Scientist: How does a nanobody grip a surface where charged side chains surround a few nonpolar ones, and a strand offers its backbone for hydrogen bonding? That is the problem at this site on a YCII-related domain-containing protein from Chlorellaceae.

The target sequence is: MQASAASGNTYHVLQYKFVPDMETKRAPVRQAHLDYLKNLADEKKLAMGGALVEPLDSSLLIFRNISKEEVEKIAVEDPYTKGDLVAEWTVRRYMRVVGDAE

The starting nanobody is: QVQLQESGGGLVQAGGSLTLSCAVSGLTSSLETVGWFRQAPGKEREFVAAILVSIGATYYTDSVKGRFTISRDNAKNTVFLQMNSLKPEDTAVYYCAAARSSTYSKRPSDNLFDYWGQGTQVTVSS

Folding the sequences together gives this model.
């Protein structure tokens, strides 16, 4: 079975850069953020989500089969963004070449 | 090739209003974010406002919130900056900038934006 860009799924990557001292600052909103991401995963929209650590300064969220516009709205409404914890975010179309991301 | 051309700059009295336009031409379908920066004499260029092309979401630097409004005319590939309640501190060269990525930043740096106009002067007299 060949890994291929022609899988039929579409993907978008949302990248966050966090504010300084994120590990401390996120504490009051972290559970709301995790619940937000869990709902997106349960709806099969979020394929993989996590943070870059050592240091904790950014996040990479991979969405499948939703539009760039929907991912932008997800970023705007994220508890982390509303909590002023996201210094910067970007959304880009992503071509999956390999991996079992469904 | 993307081209950005600012217009609408000029001299205005404090408390007045001015509308800047940024005409976007060339391969415009590749652009996801359009915004405005400004550079006052002796200062570094600073972010003013941006709009996400597809969803129309906007964001602003704190010093202009409530006074400036960024908007887009979809039919004409033009982005506007409506500047109200102008102050002498708003005096600057204003630059239109565009990015191929949908991007947000609390303090956007120049490197988030791929294309730049040549600038238009805004002078606010007391």

Colleague: Every structure and outcome here is a computational prediction, with nothing measured. Numbering is sequential along each chain, without an antibody scheme. At the start, the binder's CDR3 loop pairs backbone to backbone with target strand residues A87, W89 and V91. CDR1 and CDR2 meet the target helix carrying K68, E69, E72 and K73.

Scientist: Each step modifies the working design, meaning the best binder so far. How does S to I at position 102 alter recognition of the target?

Colleague: Predicted recognition worsens. This CDR3 serine rests against target E72 and hydrogen-bonds to it, while its backbone pairs with target V91. Isoleucine yields no reliable pose, so I can only infer that the spot suits a small polar group.

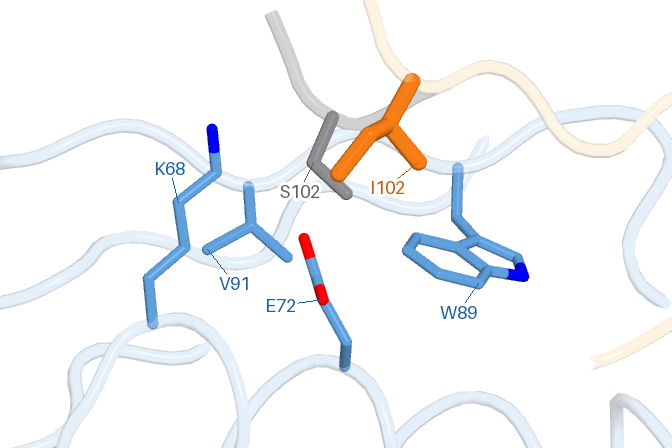
S to I at position 102, with the old side chain gray, the new one orange, and target K68, E72, W89 and V91 blue. Dashes in these pictures mark polar contacts in a single prediction; some don't hold up in repeat predictions, and the text doesn't count them.

Scientist: Is I to F at position 55 harmful or helpful?

Colleague: Harmful, the prediction suggests. In CDR2, isoleucine lies against target E69, E72 and K73, whose side chains have nonpolar stems beneath their charged tips. The phenylalanine variant cannot be placed with confidence; its ring may fit those stems poorly.

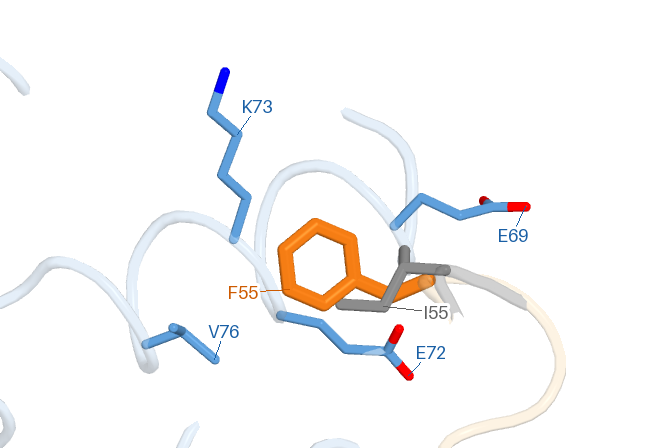
I to F at position 55, with target E69, E72, K73 and V76.

Scientist: Does I to N at position 55 weaken or strengthen binding?

Colleague: It weakens predicted binding greatly, again without a trustworthy pose. Asparagine is near isoleucine in size but polar, so the contact with the target helix probably depends on both shape and nonpolar character. Isoleucine stays.

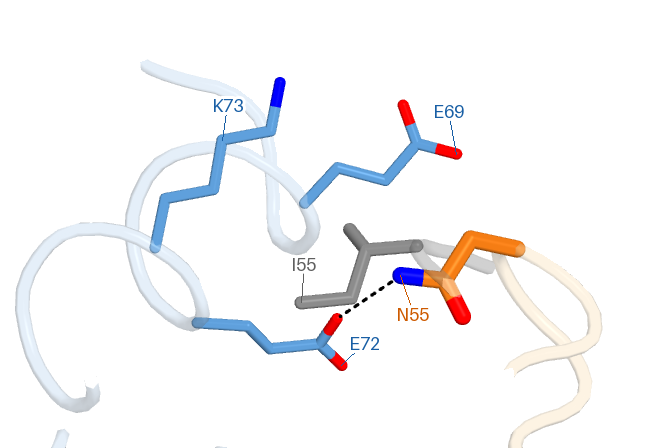
I to N at position 55, with target E69, E72 and K73.

Scientist: What does A to F at position 57 do to recognition?

Colleague: Recognition improves in the model. This CDR2 alanine has no lasting contact with the target, whereas phenylalanine reaches target V76. Covering that nonpolar side chain plausibly explains the gain, and F57 enters the working design.

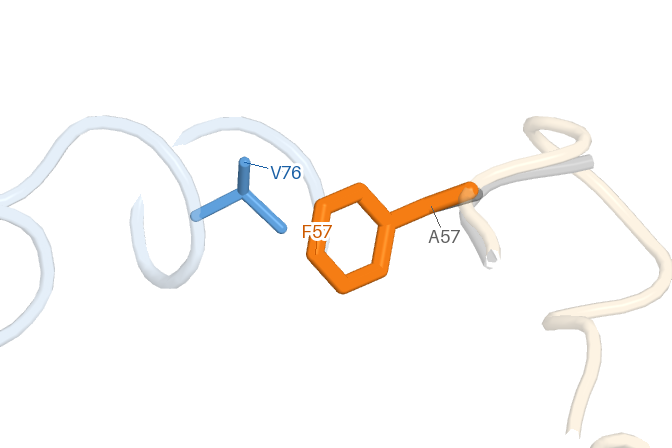
A to F at position 57, with target V76.

Scientist: Does Y to F at position 104 hurt or help?

Colleague: Neither, by prediction. Both rings at this CDR3 position lie against target W89, and the backbone hydrogen bond to that residue persists. The tyrosine hydroxyl seems dispensable, but removing it gains nothing, so Y104 remains.

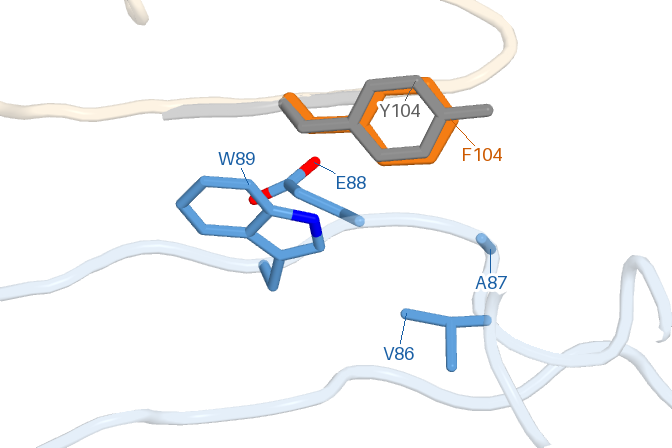
Y to F at position 104, with target V86, A87, E88 and W89.

Scientist: Is binding weaker or stronger with L to V at position 52?

Colleague: Stronger, as computed. Leucine in CDR2 touches target W89, while the shorter valine touches target E72. Binder F57 now reaches target W89, and binder T103 gains hydrogen bonds to target T90 and the W89 backbone. Trimming the side chain may let its neighbours settle closer. V52 is carried forward.

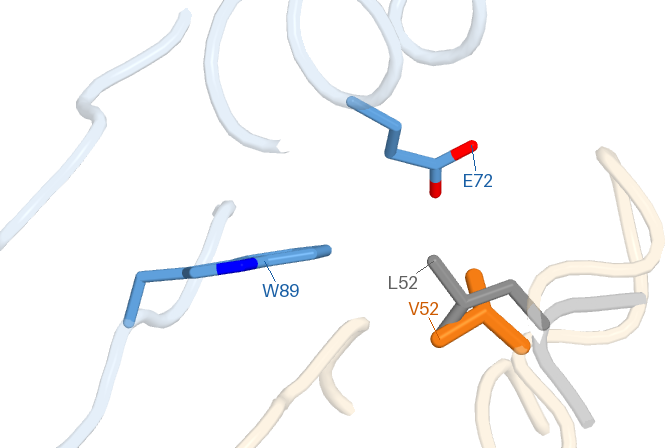
L to V at position 52, with target E72 and W89.

Scientist: How does V to A at position 52 change recognition?

Colleague: Modelled recognition worsens sharply. Valine sits against target E72, and alanine gives no dependable pose to compare. My inference is that valine fills a space that alanine leaves hollow and leucine crowds. The working design keeps valine.

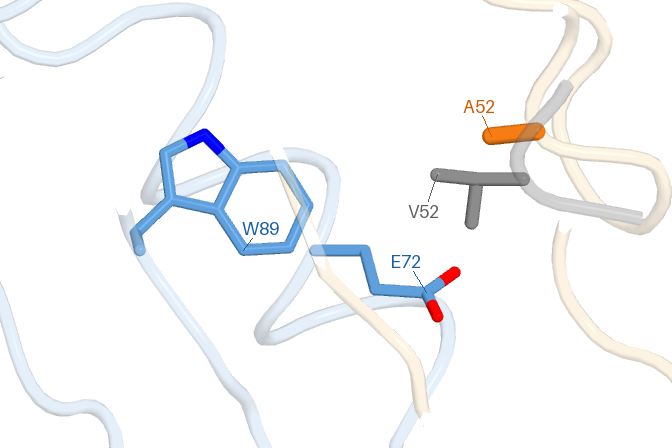
V to A at position 52, with target E72 and W89.

Scientist: Is K to Y at position 106 a harmful or a helpful replacement?

Colleague: Harmful, going by the prediction. Tyrosine preserves this CDR3 position's packing and backbone hydrogen bond with target A87, but loses the salt bridge to target D84. That charge pair probably matters, and lysine stays.

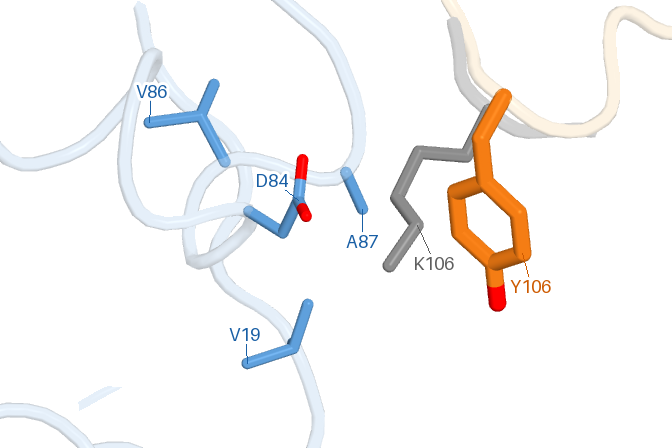
K to Y at position 106, with target V19, D84, V86 and A87.

Scientist: Does Y to V at position 104 loosen or tighten binding?

Colleague: Binding is expected to loosen a great deal. Valine still touches target W89 and pairs with its backbone, and binder S105 gains a hydrogen bond to target E88. However, binder F57 loses its contact with target W89. The ring at 104 may help hold that aromatic cluster together.

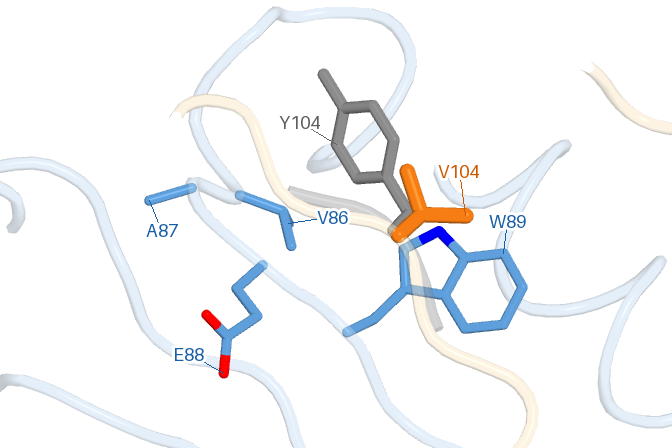
Y to V at position 104, with target V86, A87, E88 and W89.

Scientist: And how is recognition affected by Y to R at position 104?

Colleague: It becomes far worse in the prediction. Arginine keeps the contacts with target W89 and hydrogen-bonds to the backbone of target V86, while binder S105 bonds to target E88. Yet binder F57 again parts from target W89. Extra hydrogen bonds seem a poor substitute for an aromatic ring, and Y104 is retained.

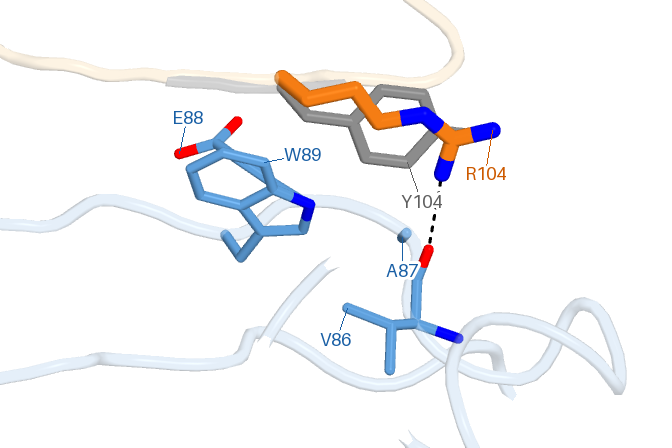
Y to R at position 104, with target V86, A87, E88 and W89.

Scientist: Is S to I at position 101 harmful or helpful?

Colleague: Helpful, the model indicates. This CDR3 serine only grazes target T90, V91 and R92, whereas isoleucine settles against T90 and R92. Binder K106 also gains packing against target D84, though binder T103 loses its hydrogen bond to target T90. Covering the threonine methyl and arginine stem may outweigh that loss. I101 joins the working design.

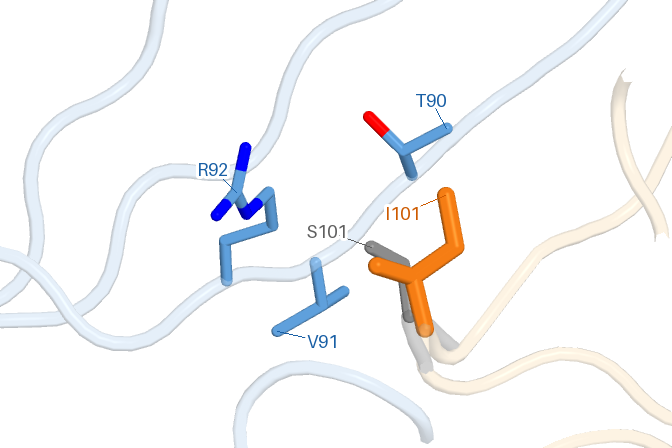
S to I at position 101, with target T90, V91 and R92.

Scientist: Does T to S at position 103 weaken or strengthen binding?

Colleague: Neither; predicted binding is steady. Threonine in CDR3 hydrogen-bonds to the backbone of target W89, while serine merely brushes target W89 and T90. Binder S54 gains a hydrogen bond to target K68, which might compensate. The replacement is not kept.

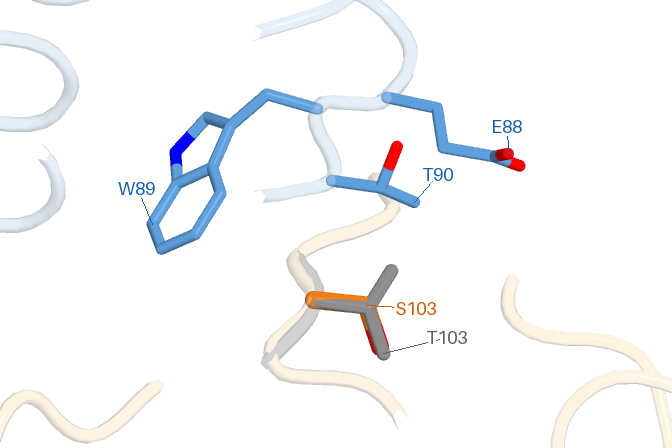
T to S at position 103, with target E88, W89 and T90.

Scientist: How does L to K at position 112 alter recognition?

Colleague: Computed recognition is essentially unchanged. This CDR3 leucine leans on target E88, and lysine trades that contact for a salt bridge. Charge pairs must compete with water, which may explain the even exchange. Leucine remains.

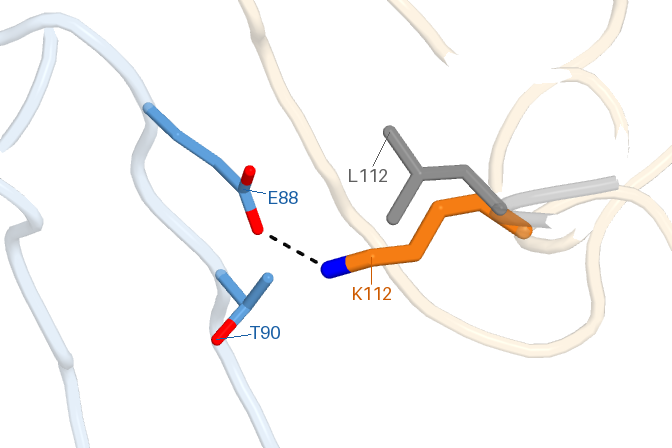
L to K at position 112, with target E88 and T90.

Scientist: Does L to Y at position 112 do harm or good?

Colleague: Neither, as modelled. Tyrosine lies against target E88 and adds a hydrogen bond to it. Elsewhere, binder S54 bonds to target K68, while binder I101 loses contact with target T90. The position appears tolerant of different chemistries, and the working design stands.

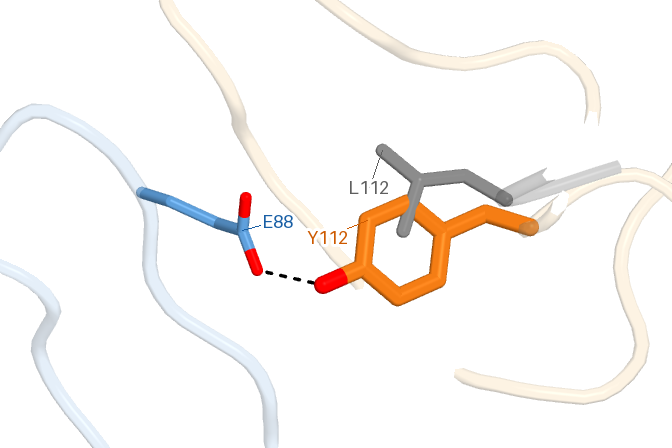
L to Y at position 112, with target E88.

Scientist: Is binding weakened or strengthened by N to D at position 111?

Colleague: It is predicted to stay about level. Neither residue at this CDR3 position makes a persistent target contact, so the added negative charge presumably has little to act on. Asparagine stays.

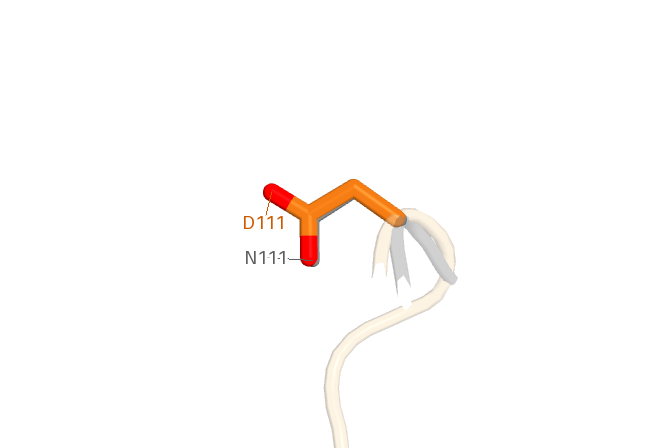
N to D at position 111, with no target residue near enough to be drawn.

Scientist: What happens to recognition with F to A at position 57?

Colleague: It worsens in the model. Phenylalanine by now spans target V76 and W89, while alanine hardly reaches V76. This reversal supports the idea that the ring contributes by bridging helix and strand, and F57 is retained.

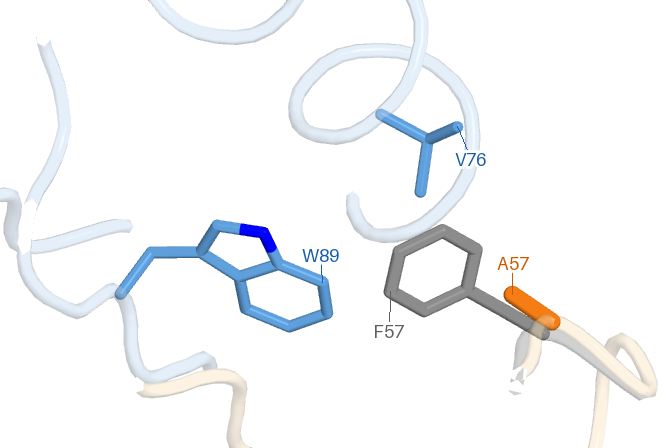
F to A at position 57, with target V76 and W89.

Scientist: Is S to L at position 105 harmful or helpful?

Colleague: Very harmful, according to the prediction. Both residues at this CDR3 position touch target E88, so the local contacts don't explain it. Binder F57 does lose target W89, hinting that added bulk shifts the binder's seating. Serine stays.

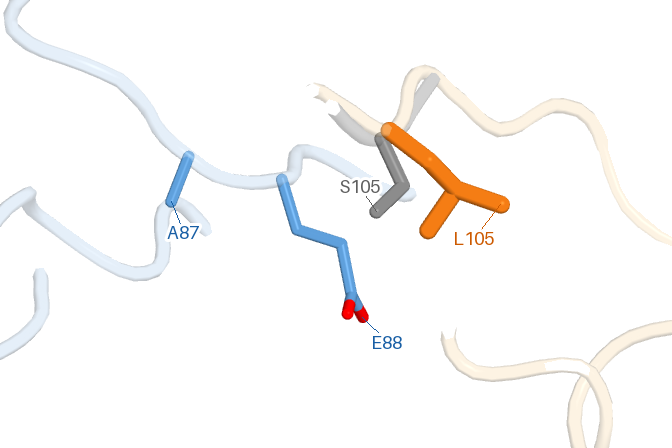
S to L at position 105, with target A87 and E88.

Scientist: Does T to A at position 103 weaken or strengthen binding?

Colleague: Neither; expected binding holds about steady. Alanine gives up the hydrogen bond to the target W89 backbone and only skims target W89 and T90, while binder S54 bonds to target K68. As with serine, the threonine's bond looks replaceable. The working design keeps T103.

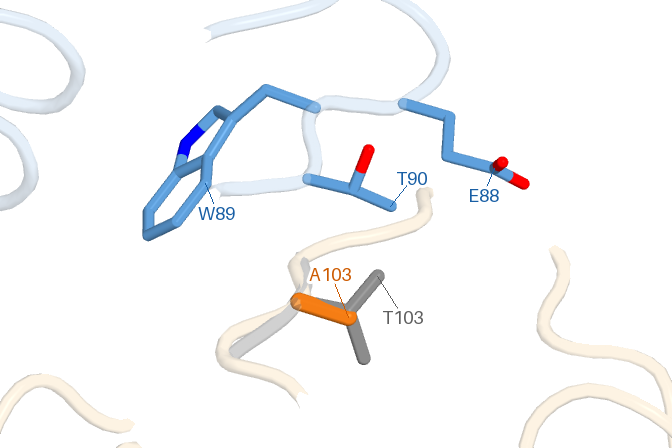
T to A at position 103, with target E88, W89 and T90.

Scientist: Which design comes out best overall?

Colleague: The one combining L to V at position 52, A to F at position 57 and S to I at position 101. It is predicted to be far better than the start, and its interface is modelled with confidence.

Its sequence is: QVQLQESGGGLVQAGGSLTLSCAVSGLTSSLETVGWFRQAPGKEREFVAAIVVSIGFTYYTDSVKGRFTISRDNAKNTVFLQMNSLKPEDTAVYYCAAARISTYSKRPSDNLFDYWGQGTQVTVSS

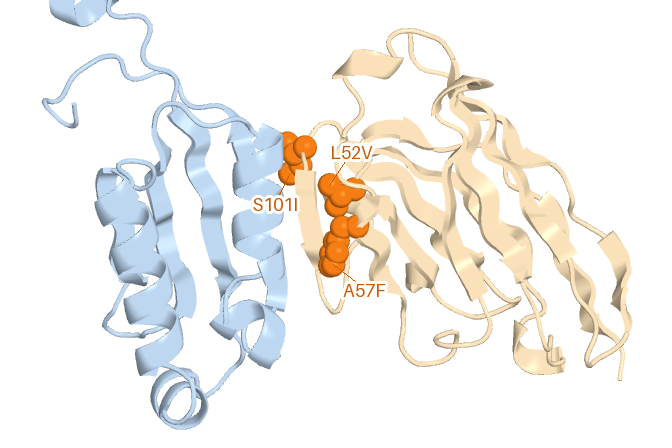
The whole final complex, with the target pale blue, the binder pale orange, and side chains that differ from the start as orange spheres.

Scientist: So what does this target want from a binder?

Colleague: The predictions favor a CDR3 whose backbone at positions 102, 104 and 106 pairs with target V91, W89 and A87. Along that loop, they prefer nonpolar isoleucine at 101 against target T90 and R92, small polar serines at 102 and 105, an aromatic ring at 104, and a positive lysine at 106 facing target D84.

In CDR2, they favor nonpolar side chains of particular sizes: valine at 52, isoleucine at 55 along the target helix, and phenylalanine at 57 across target V76 and W89. Binder E32 forms a salt bridge with target K68 and binder S54 hydrogen-bonds to target E72, though no step tests their importance. Binder positions 103, 111 and 112 tolerate the replacements tried.

The predictions argue against bulky aliphatic groups at 102 or 105, phenylalanine or asparagine at 55, alanine at 52 or 57, and giving up the ring at 104 or the charge at 106. Above all, they favor preserving the aromatic packing around target W89: every step that loses the contact from binder position 57 fares worse, even when new hydrogen bonds appear.